The target is the Gll2575 protein from Gloeobacter: MFQSNPAEPLPTAEQLPDSDGKPLDNELQVEVASLLSAILSLAWAARTDWFFGANLGLYYAPDEEPVVPDGFLSLGVQRHKGEYGRPSYVVWEEGALPVLVLEIVSRTYRGEYGSKLALYQQLEIPYYVIYNPMRRRQQSPFAAYRLVGGNYHRQETEPFWMQEVGLGLGRGEGTYKGWQREWLYWFDQDGRRLPTPEEQMEQERAKIAALEQRLRQLGEAPGGL

The starting design is a minibinder of 84 residues: MSIMEKISLEYIKELEKREGVKVLKYKMYSDGLAIKYLNKKGRPRIGLVIVNLEEDKVKIIPFNKDEVLKILKEAIEKVLKEEQ

Folding the sequences together gives this model.
Amino acid sequence: MFQSNPAEPLPTAEQLPDSDGKPLDNELQVEVASLLSAILSLAWAARTDWFFGANLGLYYAPDEEPVVPDGFLSLGVQRHKGEYGRPSYVVWEEGALPVLVLEIVSRTYRGEYGSKLALYQQLEIPYYVIYNPMRRRQQSPFAAYRLVGGNYHRQETEPFWMQEVGLGLGRGEGTYKGWQREWLYWFDQDGRRLPTPEEQMEQERAKIAALEQRLRQLGEAPGGL
Amino acid sequence: MSIMEKISLEYIKELEKREGVKVLKYKMYSDGLAIKYLNKKGRPRIGLVIVNLEEDKVKIIPFNKDEVLKILKEAIEKVLKEEQ
Repeated sequence: MFQSNPAEPLPTAEQLPDSDGKPLDNELQVEVASLLSAILSLAWAARTDWFFGANLGLYYAPDEEPVVPDGFLSLGVQRHKGEYGRPSYVVWEEGALPVLVLEIVSRTYRGEYGSKLALYQQLEIPYYVIYNPMRRRQQSPFAAYRLVGGNYHRQETEPFWMQEVGLGLGRGEGTYKGWQREWLYWFDQDGRRLPTPEEQMEQERAKIAALEQRLRQLGEAPGGL
Repeated sequence: MSIMEKISLEYIKELEKREGVKVLKYKMYSDGLAIKYLNKKGRPRIGLVIVNLEEDKVKIIPFNKDEVLKILKEAIEKVLKEEQ
């Protein structure tokens, strides 16, 4: 209980094991997190104070085993760290816990409604979302929790607005990497879905084509000047 | 006992007294303090305090409330005064 020996420093990321985490259960877990990261990289391209992690070890205390969330978002941290990035997310090096944790339910139950929920609540992480795309365990496909007075309270509104993030999170139909299905998306304060990089590129192509057509129409009336 | 150890013990003492929490476990580091505690509603919580006195830098995770920061600042001041 009491410690009388000279204290050692907190361990660094280099001193902590690289967390491989548990094996991913399916391709969907990878691509949901990938899509969310890609949308933020577009929407927040000018920002350097955020990090979205996926399948990365989260060291929240020096003597505890790390947790490996399917996705998490931290604010007020460096966007990129070094040439090779972070080997893990070490809270005492980063100076912040995640503001949002995302868990994606698969065939293997990993405590998303129990032990993980309790842990994230104990850490006082403001927002916790469980995405259950396969509708397993008779649970809803989307469950969002906001920390209020130290406890998670289930929120019923979707998109789920997160004031500290300035974005909402929710389900939508769309295509990502040629895969047309239900996905998770970010939403703005007006409830509009943020575009994916693929969607933004298509929008720009359409604008260019329209401008080119208009220029041709103007050039086809030279004497009408 | 190091300055950081004295600060950690004073902080824990005042945190329990003023916030009505019960510290269940703690571990002191030369640059920080990790605690497990019950909040005033009896619910388990985890806290991490990082102190770098050379840079005049203090972070409290997740104790990012003004009252908790005030307790830590007062503990630091008290310990440093007593060391003079």

The site is mostly loops. It includes target residues A7 to P11, Y60 to E64, a largely nonpolar patch around V91, W92 and L97, and a flank formed by Q121 to E124 and G149 to N151. The binder meets it mainly with four strands and their adjoining loops.

All structures and binding outcomes here come from computer prediction, with nothing measured. Each candidate adds swaps to the reference, the best design so far, which is initially the starting design.

## Candidate 1

Provided P44K + K65R is present, the binder's hold on the target is predicted to tighten. Binder K44, in strand 3, rests against target Q122 as the proline did, while loop position 65 makes no lasting contact either way. Lysine may suit a strand better than proline, but the contacts do not explain the gain. Both swaps enter the reference.

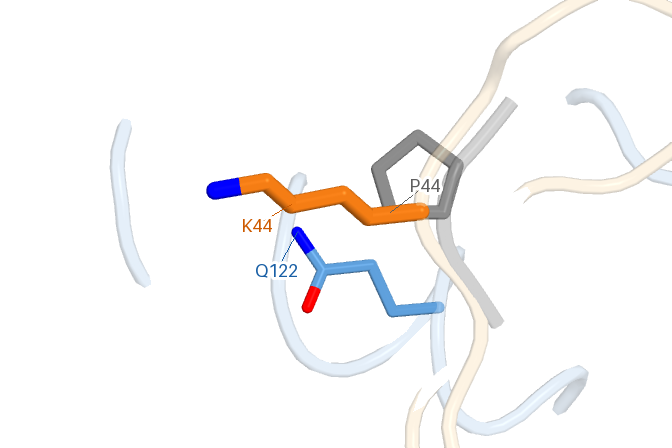
P44K beside target Q122, with the old side chain gray, the new one orange and target residues blue. Here and below, any dashes link polar atoms that lie close in one sampled model; the text follows the consensus of the predictions, so the two can differ.

## Candidate 2

Following E5D + L48Q, predicted affinity falls far below that of the reference, and no reliable complex emerges. In the reference, binder E5 in helix 1 hydrogen-bonds to the backbone of target A7, and binder L48 in strand 3 lies against target W92. A polar amide plausibly suits that aromatic surface poorly, though either swap could contribute.

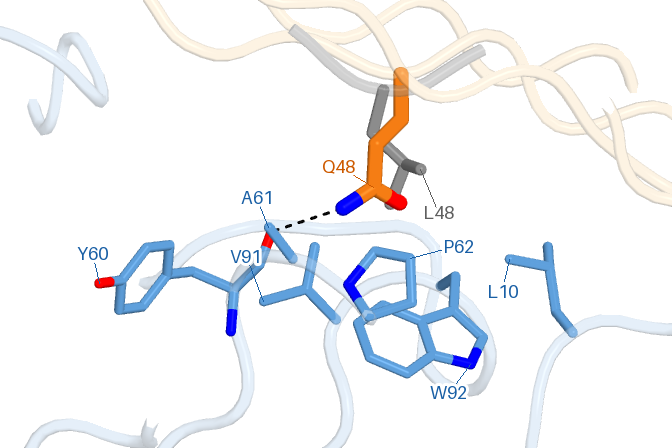
L48Q with target Y60, V91 and W92.

## Candidate 3

R43I + K44E is likely a setback for predicted binding. In strand 3, binder I43 only grazes target N151, where the arginine made fuller contact. Binder E44 hydrogen-bonds to target Q122, but binder I46 loses its backbone hydrogen bond to that residue, and binder P62 leaves target L123. The new bond apparently cannot offset these losses.

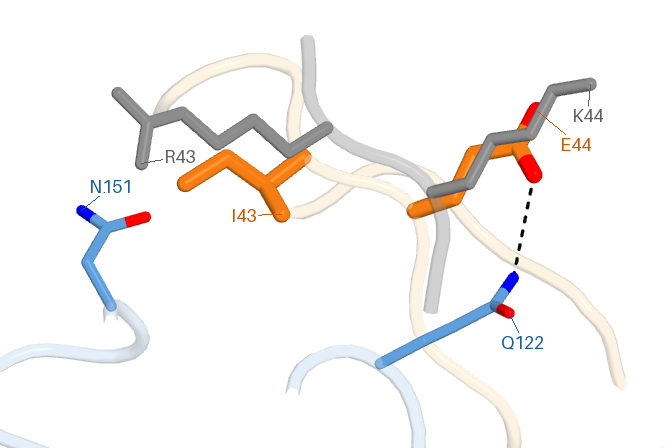
R43I and K44E with target Q122 and N151.

## Candidate 4

As long as D31R + A34G + R43N + L48Y is included, the binder is expected to underperform the reference badly. Its position becomes uncertain. The swaps alter binder D31, which bonds to the backbone of target L10, and binder A34, R43 and L48, which touch target P62, N151 and W92 respectively. Tyrosine might crowd the tryptophan, but no single swap can be blamed.

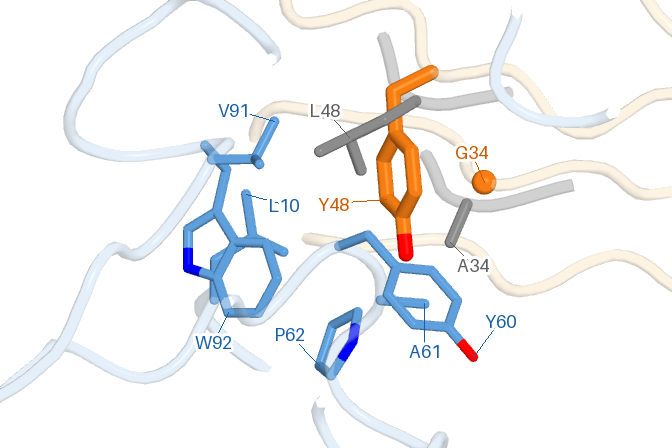
L48Y and A34G with target P62, V91 and W92.

## Candidate 5

With I50V + K59Q + F63K present, the modelled hold tightens greatly. Binder V50 keeps the contact with target W92, and nearby binder L48 now reaches target V91. In strand 4, binder Q59 gives up the lysine's hydrogen bond to the backbone of target G95. Binder P62 loses target L123, and loop position 63 remains unengaged.

The smaller valine may let the sheet settle against the nonpolar patch, although the contacts hardly account for so large a gain. All three swaps are carried forward.

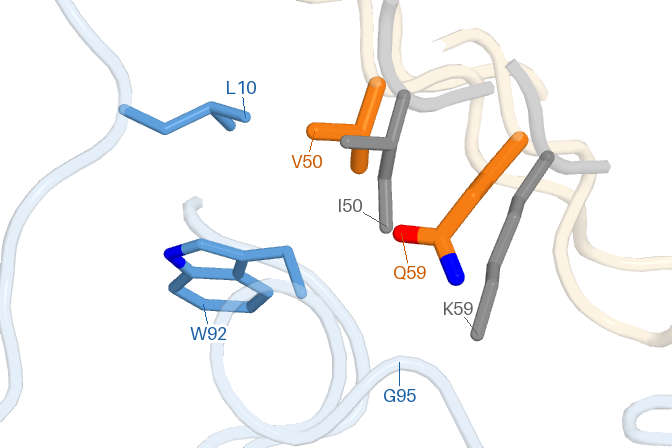
I50V and K59Q with target L10, W92 and G95.

## Candidate 6

Predicted affinity decreases after K27L + K44S + R45S + I46V. Binder L27 adds contact with target D63, and binder S44 hydrogen-bonds to target Q122. However, binder S45 trades the arginine's salt bridge to target E124 for a hydrogen bond and no longer reaches target G150. Binder V46 keeps target L123 but loses target Y60 and Q122. Shortening these strand 3 side chains seems to leave the flank poorly covered.

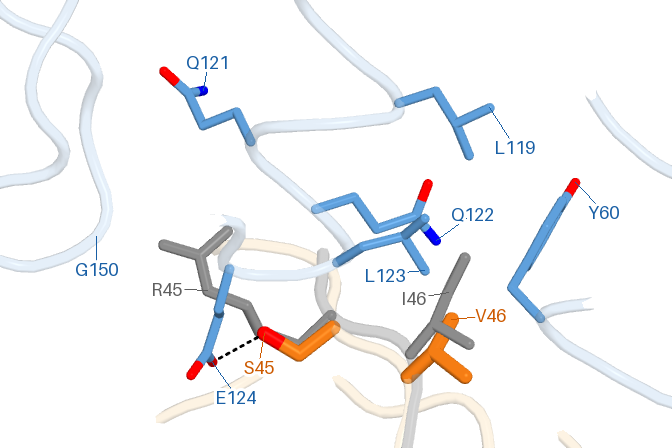
I46V and R45S with target Y60, Q122, L123, E124 and G150.

## Candidate 7

V50W + I61S + N64M is likely a major setback, with no dependable binding arrangement predicted. In the reference, binder I61 in strand 4 covers target V91, G95 and L97, a surface that small, polar serine is ill suited to bury. Binder W50 may also be too bulky beside target W92. Binder N64 only brushed target E124, making that swap a weaker suspect.

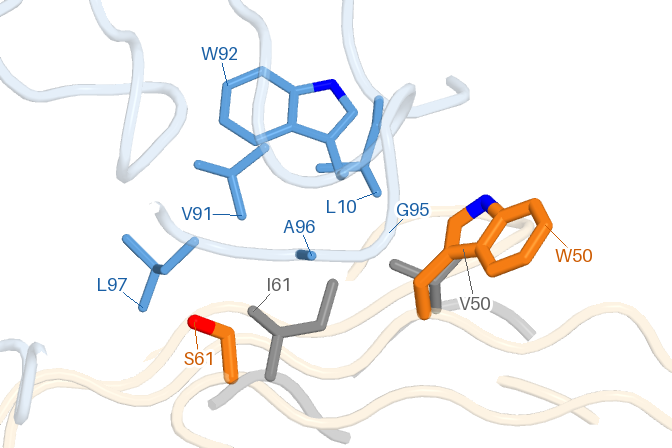
I61S and V50W with target V91, W92, G95 and L97.

## Candidate 8

Carrying L9W + K27Q + I46N + P62H, the binder is predicted to trail the reference by a wide margin. Binder N46 hydrogen-bonds to target Q122 but loses target Y60. Binder H62 abandons the proline's contacts with target L97 and E124, binder W9 loses target F2, and binder Q27 shifts from target Q3 to D63. The shared cost is plausibly lost nonpolar contact.

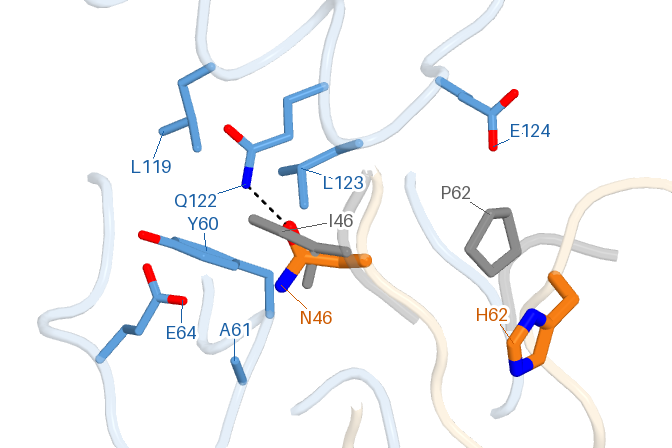
I46N and P62H with target Y60, Q122, L123 and E124.

## Candidate 9

Provided Y29L + K36R + I46L is present, the predicted hold loosens sharply. The complex is too uncertain to read new contacts. Binder Y29, in strand 1, had spanned target E8, P9, L10 and P62, and leucine lacks the flat ring that stacks well against prolines. The other swaps look conservative, but alter the binder's salt bridge to target E64 and its fit against target Y60 and L123.

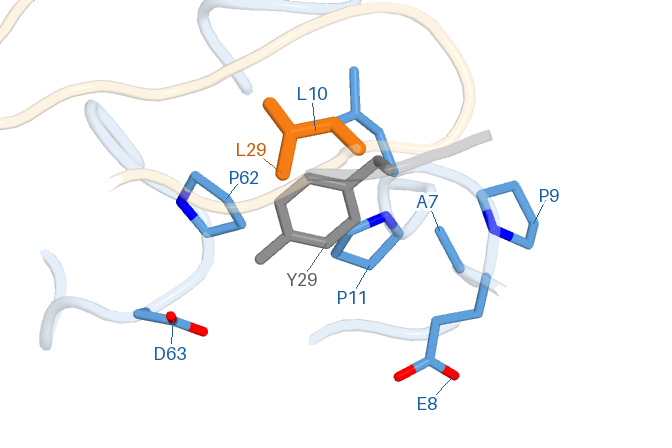
Y29L, laid onto the earlier design's pose, with target E8, P9, L10 and P62.

## Candidate 10

Computed affinity drops steeply following D31N + I46K + Q59F. Binder N31 preserves the aspartate's contacts, and binder F59 lies against target G95. Binder K46 forms a salt bridge with target E64, giving up target Y60, Q122 and L123. Binder K44, L48 and P62 also lose contacts. A salt bridge appears to be poor compensation for filling that largely nonpolar space.

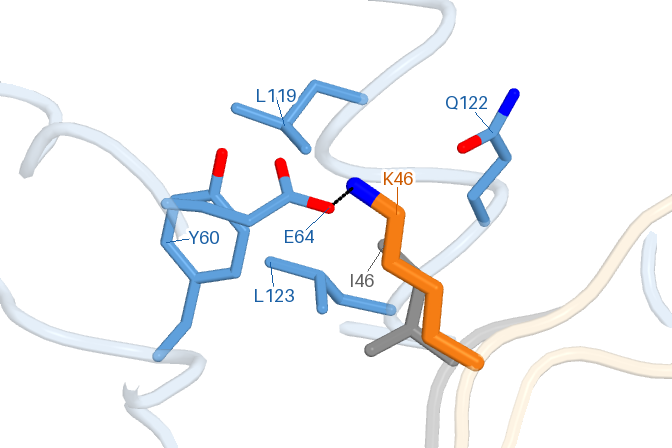
I46K with target Y60, E64, Q122 and L123.

## Candidate 11

M28I + Y29R + R45E + I61Y is likely a large step backward in modelled binding, and yields no trustworthy complex. Binder M28 only skimmed target A7, but the other positions are well engaged. The swaps remove the ring at binder position 29, put an acid at position 45 near acidic target E124, and enlarge position 61 beside target V91 and L97. Any of these could be costly.

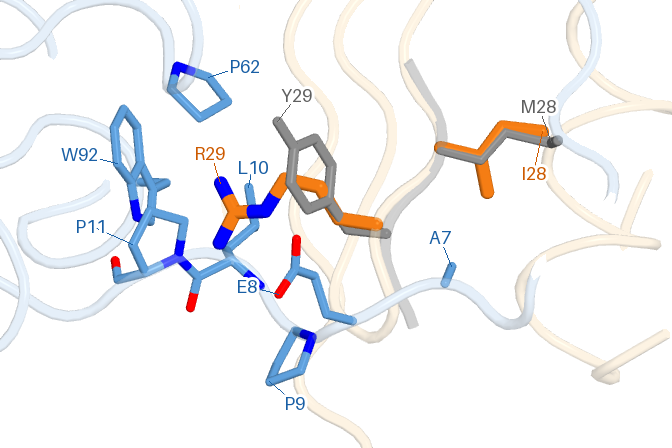
Y29R and M28I, laid onto the earlier design's pose, with target A7, P9, L10 and P62.

## Candidate 12

As long as K27V + Y29L + I46V is included, the binder is expected to fall far short of the reference, with no reliable placement. Candidate 6 still docked with I46V and a different nonpolar residue at binder position 27. Suspicion therefore falls on losing the tyrosine against target P9 and P62, although Y29L is never tested alone.

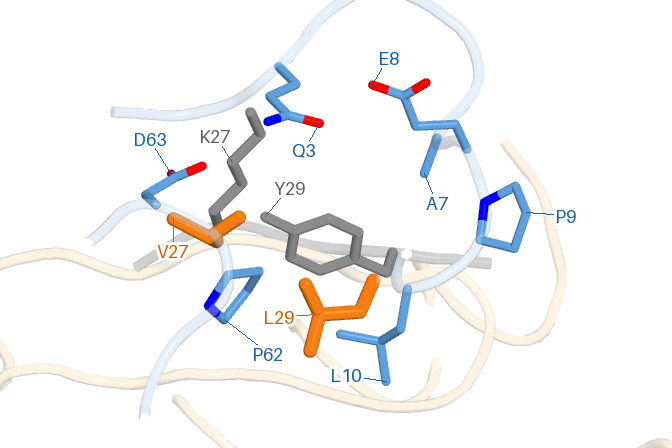
Y29L and K27V, laid onto the earlier design's pose, with target Q3, P9, P62 and D63.

## Candidate 13

With K36Y + N39D + L69V + E77K present, the predicted hold tightens. In strand 2, binder Y36 replaces a salt bridge to target E64 with a hydrogen bond and close contact, perhaps because tyrosine offers both a hydroxyl and a broad surface. Binder R43 gains target G150, and binder R45 bonds to the backbone of target Q121, while binder I46 loses its backbone bond to target Q122.

The other swaps lie off the interface but could matter through the fold, so the credit is shared. All four join the reference.

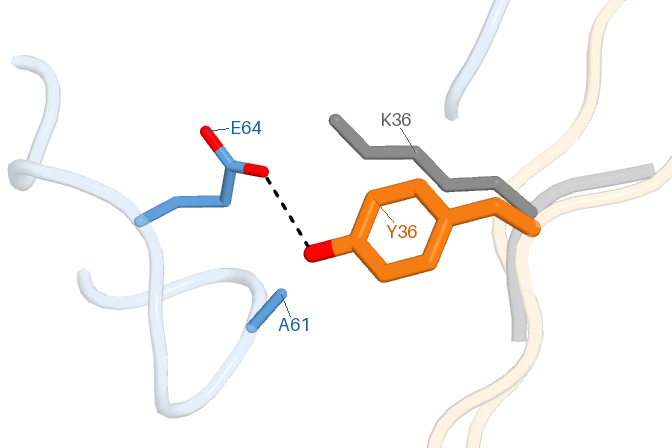
K36Y with target A61 and E64.

## Candidate 14

Predicted affinity decreases greatly after D31Q + Y37K + R45K + P62L, and the docking becomes unreliable. Binder R45 had bonded to the backbones of target Q121 and G150, a bridge that lysine's single amino group may not reproduce. The swaps also change binder D31 beside target L10, binder P62 beside target L97, and binder Y37 at the edge of target E124, so the cause is unresolved.

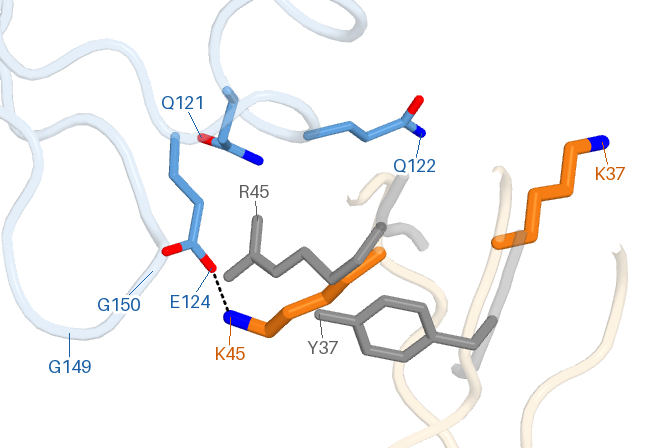
R45K and Y37K with target Q121, E124 and G150.

## Candidate 15

E5D + I61V is likely a setback for computed binding. Binder D5 shifts from target A7 to P6. Binder V61 retains target V91, G95 and L97 but loses A96, suggesting that even one missing carbon may matter. Because this complex survives with E5D, L48Q becomes the stronger suspect in candidate 2.

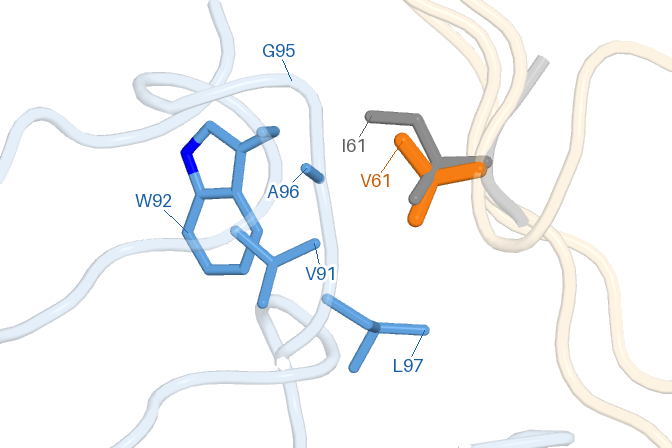
I61V with target V91, G95, A96 and L97.

## Candidate 16

With E5I + R43Y + Q59L + I61M included, the binder is predicted to underperform the reference considerably. Binder I5 still touches target A7. Binder Y43 moves to target N151, losing the arginine's backbone bond to target G149. Binder M61 loses target G95, which binder L59 now touches, and binder P62 loses target L97. Flexible methionine may fit less snugly than branched isoleucine. Restoring the backbone bond between binder I46 and target Q122 does not rescue the design.

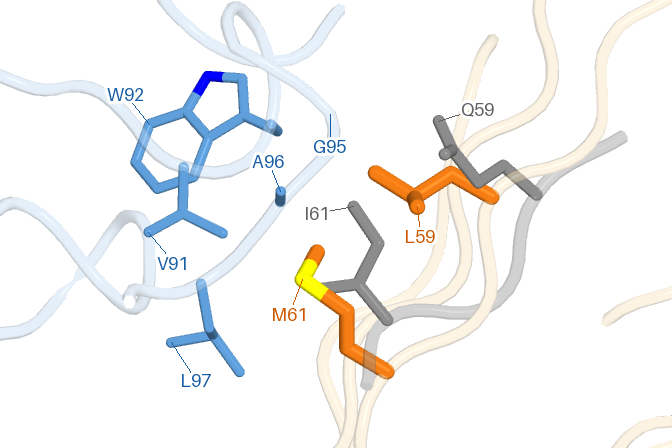
I61M and Q59L with target V91, G95, A96 and L97.

## Candidate 17

Provided R45K + P62W is present, the modelled hold loosens greatly. Binder K45 makes a salt bridge with target E124 but loses the backbone bonds to target Q121 and G150, suggesting that charge alone cannot replace arginine. Binder W62 loses the proline's contacts with target L97 and E124. Either change could be responsible.

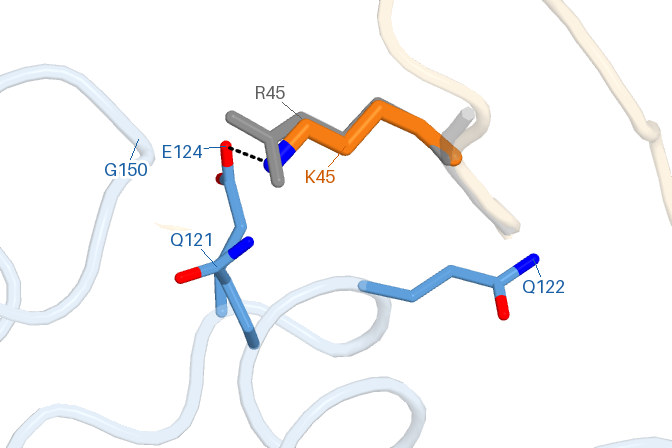
R45K with target Q121, E124 and G150.

## Candidate 18

Following K25R + P62W, predicted affinity decreases sharply. In strand 1, binder R25 gains salt bridges to target D63 and E64, yet binder W62 again makes no lasting contact. This time binder R45 is unchanged, which points toward P62W. Proline's compact ring may both fit beside target L97 and hold the loop in shape.

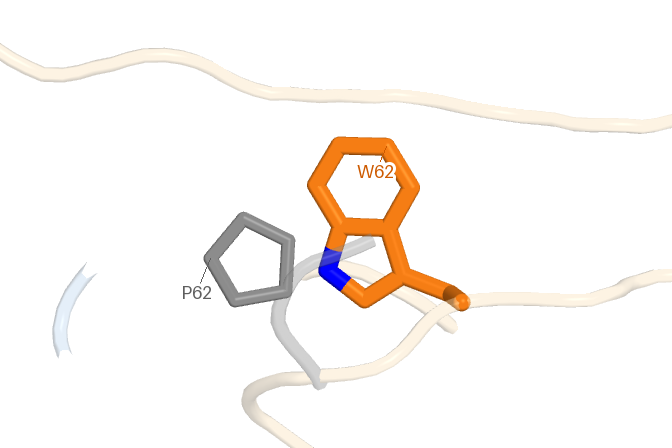
P62W, with the old binder laid onto the new pose and no target residue close enough to draw.

## The resulting design

Candidate 13 is the best overall and is predicted to bind far better than the start. It combines P44K + K65R, I50V + K59Q + F63K and K36Y + N39D + L69V + E77K.

Its sequence is: MSIMEKISLEYIKELEKREGVKVLKYKMYSDGLAIYYLDKKGRKRIGLVVVNLEEDKVQIIPKNRDEVVKILKEAIKKVLKEEQ

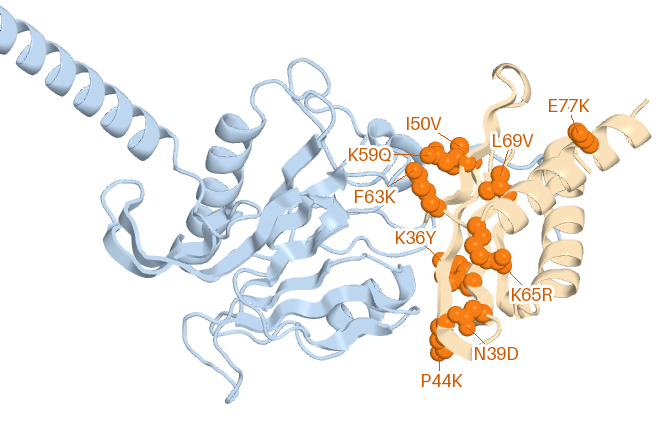
The whole final complex, with the target pale blue, the binder pale orange and side chains that differ from the start as orange spheres.

The predictions favor a closely fitted nonpolar core, although swaps always came in groups and each position's role is inferred. On the binder, that means I46 against target Y60 and L123, L48 and a small V50 against target W92, I61 across target V91 and G95 to L97, and compact P62 beside target L97 and E124.

Around this core, they favor an aromatic binder Y29 against target P9 and P62, with binder S30 and D31 bonding to the backbones of target E8 and L10. Tyrosine suits binder position 36 beside target E64, and arginines at binder positions 43 and 45 reach the backbone around target Q121, G149 and G150.

They disfavor polar residues or changes of shape at binder positions 46, 48 and 61, added bulk at 50 and 62, and loss of the ring at 29. Above all, they argue against trading well-fitted nonpolar contact for an extra salt bridge.